# Mutating a minibinder against a Chloroflexota thioredoxin-like protein

The target is a thioredoxin-like fold domain-containing protein from Chloroflexota.

Target sequence: MKIEILGTGCYKCIQLESLIHEVLRDVRRTDVEIQRIDNERAIRKFMPLDEIPGLIIDGHLVSTARIPDRATLVDWLGTKLEA

Starting minibinder, 94 residues: SLAPLTRAERRRERRLERMMRRKYRLMDEMDASLDRNGLGEEYEDMPLDELFQSPAAEKVPAEIIRELRELHREVRREARELRRRLEERARRRQ

In silico complex, binder last:
Amino acid sequence: MKIEILGTGCYKCIQLESLIHEVLRDVRRTDVEIQRIDNERAIRKFMPLDEIPGLIIDGHLVSTARIPDRATLVDWLGTKLEA
Amino acid sequence: SLAPLTRAERRRERRLERMMRRKYRLMDEMDASLDRNGLGEEYEDMPLDELFQSPAAEKVPAEIIRELRELHREVRREARELRRRLEERARRRQ
Repeated sequence: MKIEILGTGCYKCIQLESLIHEVLRDVRRTDVEIQRIDNERAIRKFMPLDEIPGLIIDGHLVSTARIPDRATLVDWLGTKLEA
Repeated sequence: SLAPLTRAERRRERRLERMMRRKYRLMDEMDASLDRNGLGEEYEDMPLDELFQSPAAEKVPAEIIRELRELHREVRREARELRRRLEERARRRQ
């Protein structure tokens, strides 16, 4: 799984990153690559810059303009296939 | 969801947000110049640091490039400092 955080270092961007790390720890997932994308010119190919932060999971833009709640992130970042 | 910012951190965040909005407006002006020169698609996602060193920078008014370069450095510095402070506080709560 690859997670891309689209953000330029604002408070919400940092909070989103922190929450993702917390959720991954809580669901005990270790096969995840997290990449920050702070190049504004690349970000705007996916979304308007005024809607930062953005969240891409496995190439899909799943969230913009907000920090998803913990339950949503648990659902997205948890795995059904660990067994 | 939101960890409370200290008063100093809120001031830093507000300053950072103002700089970011100014930077985005200058990026729009830069992009308009690039489009007028037929370079919009070619340089569409080039990072600013690379763009500043590229031939495309010569097609953008020098004042825009100079101010964008300054804001880009300032925004990155402030964002790194804010991140450091927030991550340090989060570790201490663990």

Every structure and binding outcome here is a computed prediction, not a measurement.

## 1. E44S+L51I

How is predicted binding affected by E44S+L51I?

Result: It isn't, really. The binder's loop residue E44 only grazes target R41, R44 and K45, while serine makes a hydrogen bond to K45. At binder position 51, isoleucine rests against target R41 as leucine did, a conservative exchange between hydrophobic side chains of equal size. The starting design remains the baseline.

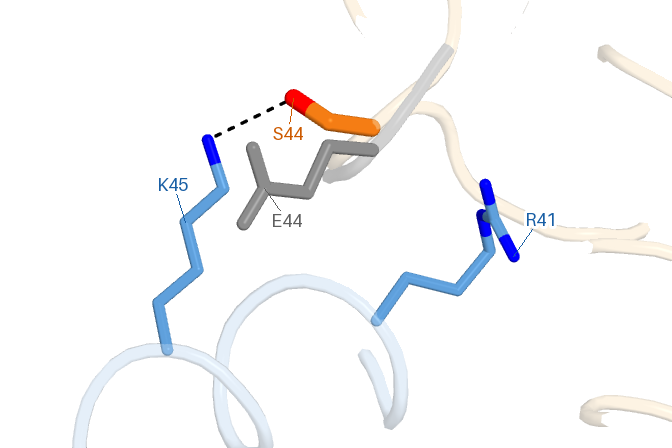
E44S beside target R41 and K45, with the old side chain gray, the new one orange and target residues blue. Throughout, dashed lines are the polar contacts of just the one model drawn; the text goes by what most predictions agree on, which may be fewer bonds.

## 2. Y24K+M46Y+L48A

Is Y24K+M46Y+L48A predicted to be affinity-enhancing, affinity-reducing or neutral?

Result: Strongly affinity-reducing in the prediction. In the baseline, binder Y24 lies against target L49, while binder M46 and L48 hold target R41 through a backbone hydrogen bond and packing, respectively. The variant cannot be placed reliably on the target, so its contacts are unknown. Putting a charge beside a leucine and trimming hydrophobic bulk could both hurt, but neither is tested alone.

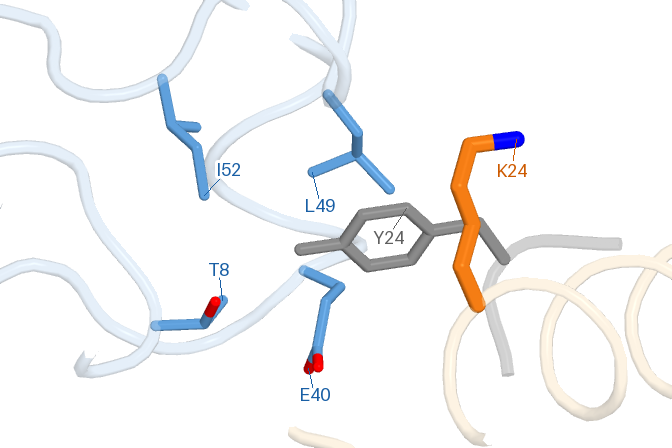
Y24K shown with target T8, E40, L49 and I52.

## 3. L5Y+L34H

Does L5Y+L34H gain or lose predicted affinity for the target?

Result: It loses predicted affinity. L5, in the binder's opening loop, sits against target Y11. Tyrosine keeps that contact and also reaches target Q15. Position 34 in binder helix 1 only brushes target R41, whether it is leucine or histidine. These contacts don't explain the loss, though they show that touching more of the target is no guarantee of improvement.

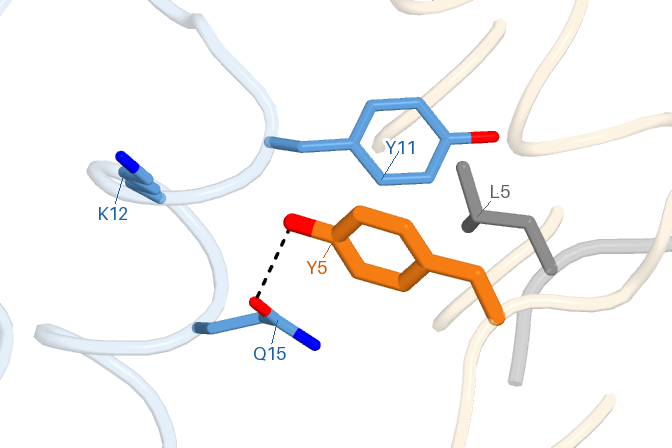
L5Y near target Y11, K12 and Q15.

## 4. E44D+P47Q+R83Y

How does E44D+P47Q+R83Y affect modelled binding?

Result: Negatively. In the binder's loop, D44 gains a salt bridge to target K45, and Q47 touches target N39 as proline did. In helix 5, Y83 keeps arginine's contact with target I14 and removes a positive charge near target R36, but gives up the salt bridge to target E17. That trade may be unfavorable here, or losing proline's rigidity may loosen the loop.

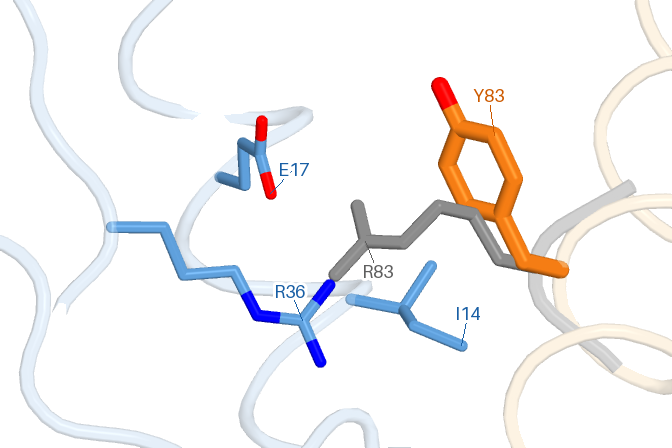
R83Y with target I14, E17 and R36.

## 5. A3L+M20W+R83Y

Should A3L+M20W+R83Y be classed as enhancing, reducing or neutral for computed affinity?

Result: Affinity-reducing, as computed. Binder position 3 keeps its hydrogen bond to target Y11, which uses the backbone and needs no particular side chain. In helix 1, M20 hardly reaches target T8, whereas the bulkier W20 leans on target C10. Binder Y83 again keeps target I14 and loses the bridge to target E17. The repeat makes R83Y a suspect, but other mutations accompany it both times.

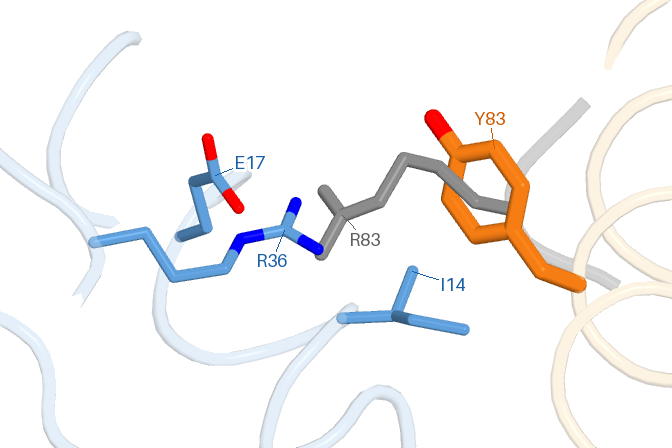
R83Y alongside target residues I14, E17 and R36.

## 6. K23Y+L51E

Is K23Y+L51E expected to gain or lose affinity?

Result: It is expected to lose affinity. K23 in binder helix 1 forms a salt bridge with target E40, which tyrosine replaces with simple packing. In helix 3, L51E makes the opposite trade, from packing to a salt bridge with target R41. Nearby, binder M46 loses its backbone hydrogen bond to R41, and binder D45 and P47 lose their packing against target K45 and N39. The new charge pair apparently cannot cover those losses.

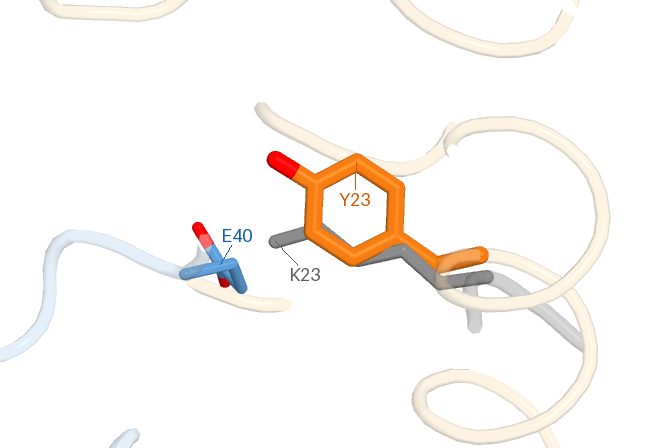
K23Y next to target E40.

## 7. L5D+Y43F+L51F

How does predicted binding respond to L5D+Y43F+L51F?

Result: Negatively. Binder D5 gives up leucine's contact with target Y11, plausibly because a short, charged side chain is a poor partner for an aromatic ring. F43 in helix 2 retains the backbone hydrogen bond to target R41, but F51 no longer holds steadily to the target.

Elsewhere, binder A3 loses its hydrogen bond to Y11, and binder L48 comes away from R41. New contacts from binder P4 to target Y11 and binder D28 to target R44 do not appear to compensate.

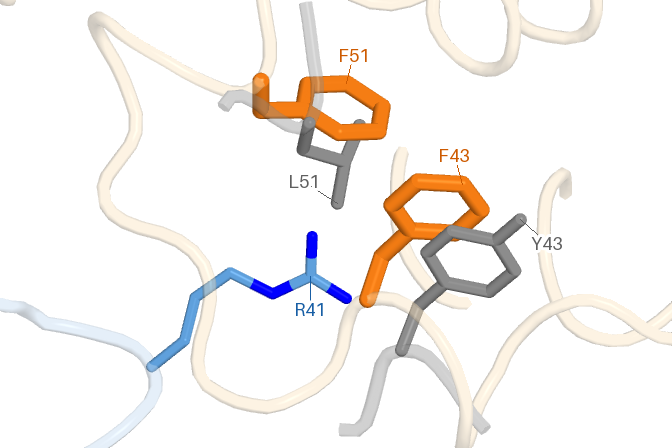
Y43F+L51F around target R41.

## 8. Y24W+E44K

Does the prediction class Y24W+E44K as affinity-enhancing, affinity-reducing or neutral?

Result: Affinity-enhancing in the prediction, and this variant becomes the baseline. In binder helix 1, Y24 meets target L49, while W24 spreads across target E40, L49, D50 and I52. The larger ring probably covers this patch more fully.

Binder position 44 goes from glancing contact to backbone hydrogen bonds with target R41 and R44, although neighboring D45 loses its salt bridge to target K45. Farther away, binder L2 reaches target S18, and binder E13 hydrogen-bonds to the backbone of target Y11. Either mutation, or both, could be responsible.

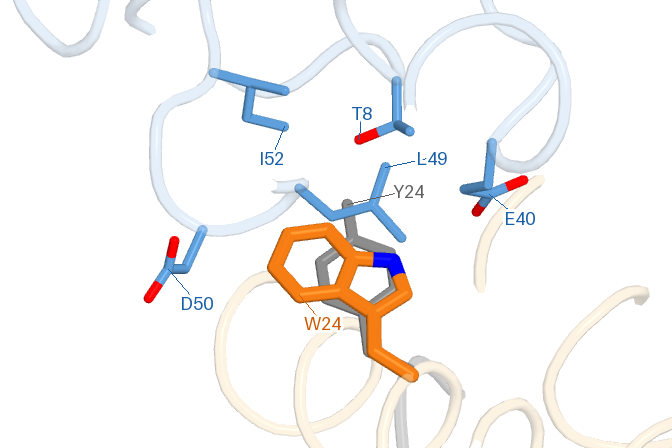
Y24W among target T8, E40, L49, D50 and I52.

## 9. L2M+E13D+R83Y

Does modelled affinity rise or fall with L2M+E13D+R83Y?

Result: Neither; it is about unchanged, and the baseline stays. Binder M2 covers target Y11, I14, Q15 and S18 just as leucine does. The shorter D13 keeps its hydrogen bond to the Y11 backbone but leaves target C10, which binder L16 now touches. Y83 retains target I14 while losing target E17 and R36. The salt bridge to E17 therefore seems dispensable, at least in this combination.

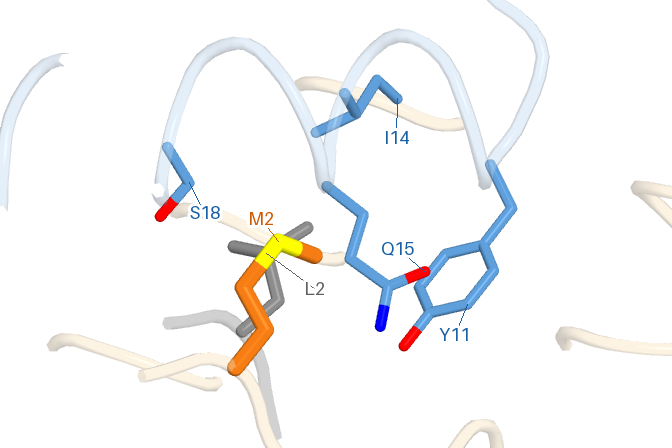
L2M with target Y11, I14, Q15 and S18.

## 10. D31A+M46E+P47E

How is computed binding affected by D31A+M46E+P47E?

Result: Very negatively. D31 in binder helix 1 forms salt bridges with target R41 and R44, which alanine cannot do. In the baseline's loop, M46 bonds to R41 through its backbone, and P47 skims target N39 and R41. The variant yields no trustworthy bound arrangement. Removing the arginines' acidic partner is a plausible cause, but the new glutamates may also reshape the loop.

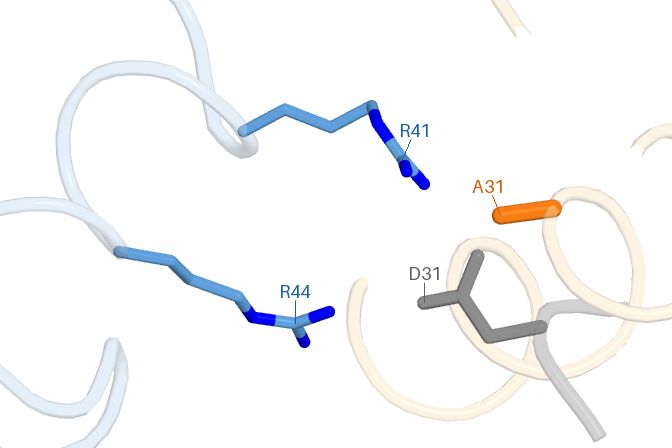
D31A shown with target R41 and R44.

## 11. D45E+A79V

Is D45E+A79V enhancing, reducing or neutral for predicted affinity?

Result: It reduces predicted affinity. In the binder's loop, the longer E45 stays against target K45 and adds a salt bridge to it. In helix 5, V79 meets target G9 as alanine did, while binder L2 loses touch with target S18. Glycine allows a close approach that branched valine might hinder, but the contacts don't settle the cause.

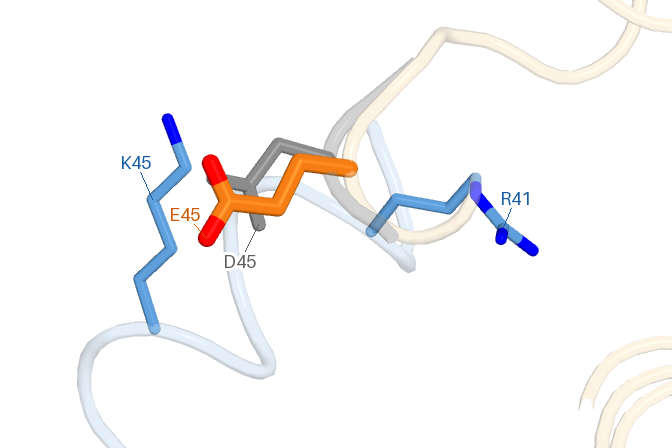
D45E near target R41 and K45.

## 12. R83V+L86R

Does R83V+L86R gain or lose affinity in the prediction?

Result: It loses a great deal of predicted affinity. Both mutations lie in binder helix 5. V83 still touches target I14, but drops the contact with target R36 and the salt bridge to target E17. L86 spans target Y11 and I14, whereas R86 keeps only Y11. Since variant 9 tolerates losing that bridge, placing a charge on this hydrophobic patch is the likelier problem, though L86R is not isolated.

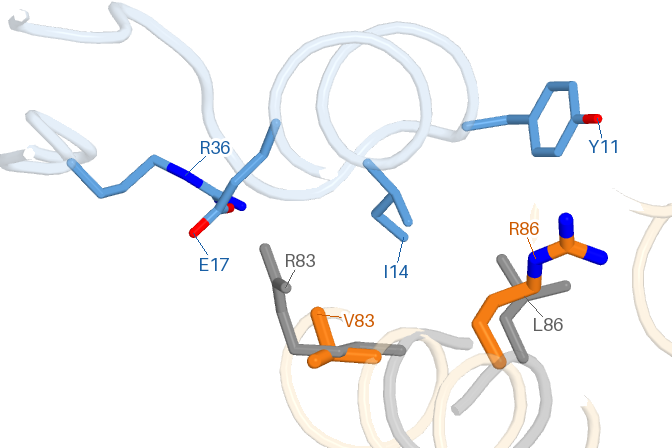
R83V+L86R with target Y11, I14, E17 and R36.

## 13. A32D+L68F

How does A32D+L68F affect expected binding?

Result: Negatively. Neither binder position 32 in helix 1 nor 68 in helix 5 makes lasting contact with the target, before or after. Even so, binder E13 loses its contact with target C10 and its hydrogen bond to the backbone of target Y11. The effect is presumably indirect, perhaps through a shift in how the binder's helices fit together.

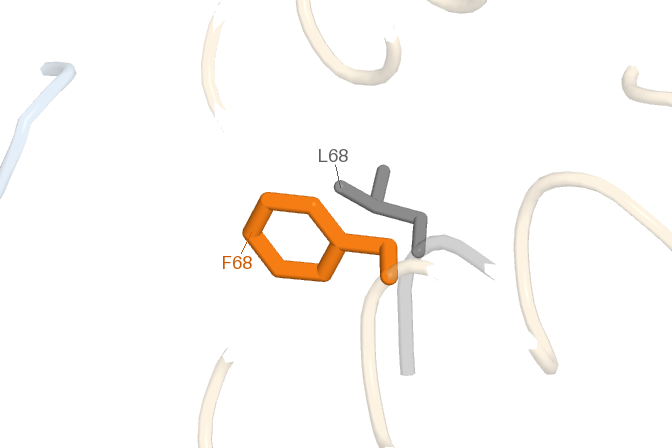
L68F in the binder, with no target residue close enough to draw.

## 14. K44S+E78N

Would K44S+E78N be predicted to enhance affinity, reduce it or be neutral?

Result: Neutral in the prediction, so the baseline stays. Binder S44 keeps the backbone hydrogen bond to target R41 and loses the one to target R44. Position 78 in helix 5 has no persistent target partner in either form. Lysine thus looks unnecessary at 44, which points toward W24 as the main contributor in variant 8 without proving it.

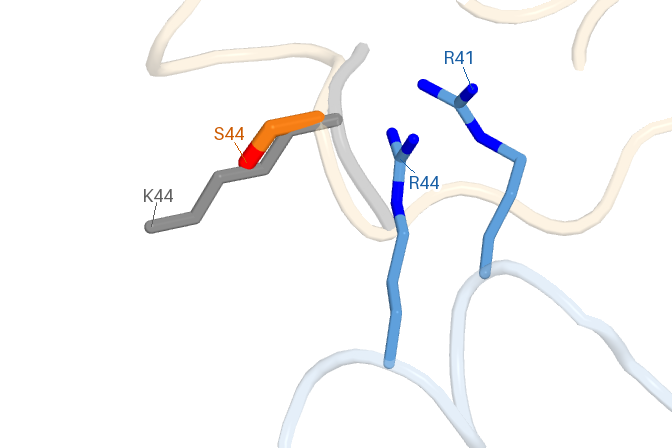
K44S beside target R41 and R44.

## 15. E17L+R25E+R92A

Does the binder gain or lose computed affinity with E17L+R25E+R92A?

Result: It gains computed affinity, and this variant becomes the baseline. None of the replaced binder residues engages the target consistently. Afterward, L17 in helix 1 just brushes target C10, while E25 and A92 stay out of contact. Elsewhere, binder M20 settles against target T8, and binder L82 against C10. A more hydrophobic surface near the cysteine may help, as may the altered charges within the binder.

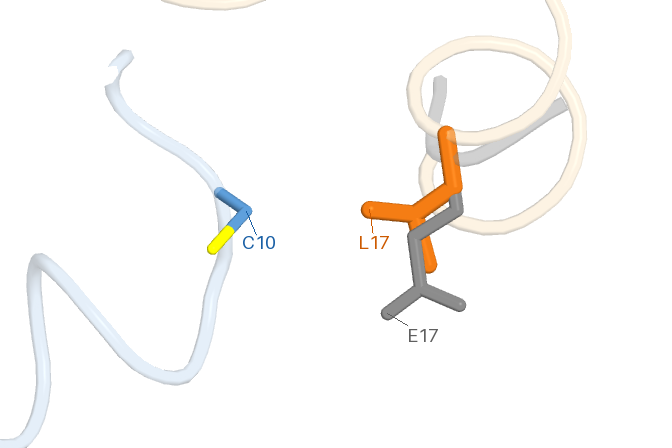
Binder mutation E17L near target C10.

## 16. E13N+M20S+S54T

How is predicted binding affected by E13N+M20S+S54T?

Result: Positively, and these mutations are carried forward. Binder N13 keeps both the packing against target Y11 and the hydrogen bond to its backbone, but releases target C10. S20 only skims target T8, and loop position 54 remains without a steady partner. Binder L16 and L17 now both rest against C10. Shorter side chains at 13 and 20 may make room for these leucines, consistent with L16 reaching C10 alongside D13 in variant 9.

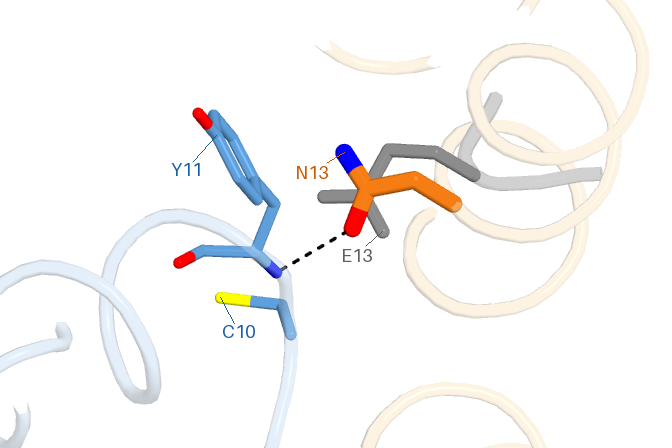
E13N with target C10 and Y11.

## The best design

Variant 16 is the best overall and is predicted to bind far better than the start. It carries E13N+E17L+M20S+Y24W+R25E+E44K+S54T+R92A, accumulated from variants 8, 15 and 16, and its interface is modelled with confidence.

Final sequence: SLAPLTRAERRRNRRLLRMSRRKWELMDEMDASLDRNGLGEEYKDMPLDELFQTPAAEKVPAEIIRELRELHREVRREARELRRRLEERARARQ

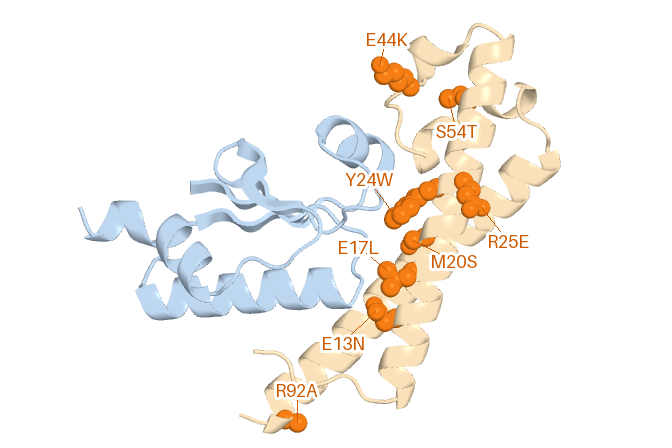
The final complex, with the target pale blue, the binder pale orange and side chains that differ from the start as orange spheres.

## What this target wants from a binder

The predictions favor hydrophobic cover around target C10, Y11 and I14. Binder L2, L5 and L86 surround Y11, while L16, L17 and L82 meet C10. A short polar residue at binder position 13 can bond to the Y11 backbone, and small residues at 20 and 79 appear to suit target T8 and G9. Binder R83 touches I14 and pairs with target E17, though that pairing is not always needed.

Around target E40, the predictions favor a large aromatic side chain at binder position 24, reaching to target L49 and I52, with a positive residue at 23. Target R41 and R44 take an acidic partner at binder position 31, plus backbone hydrogen bonds from positions 43, 44 and 46, where shape may matter more than side-chain identity. Aliphatic residues look preferable at binder positions 48 and 51.

The predictions argue against putting charges at binder positions 5, 24 or 86, removing the acid at 31, or heavily rewriting positions 46 to 48. An added salt bridge is no assurance of improvement, and mutations away from the interface can still matter. Because every variant combines mutations, these preferences remain inferences.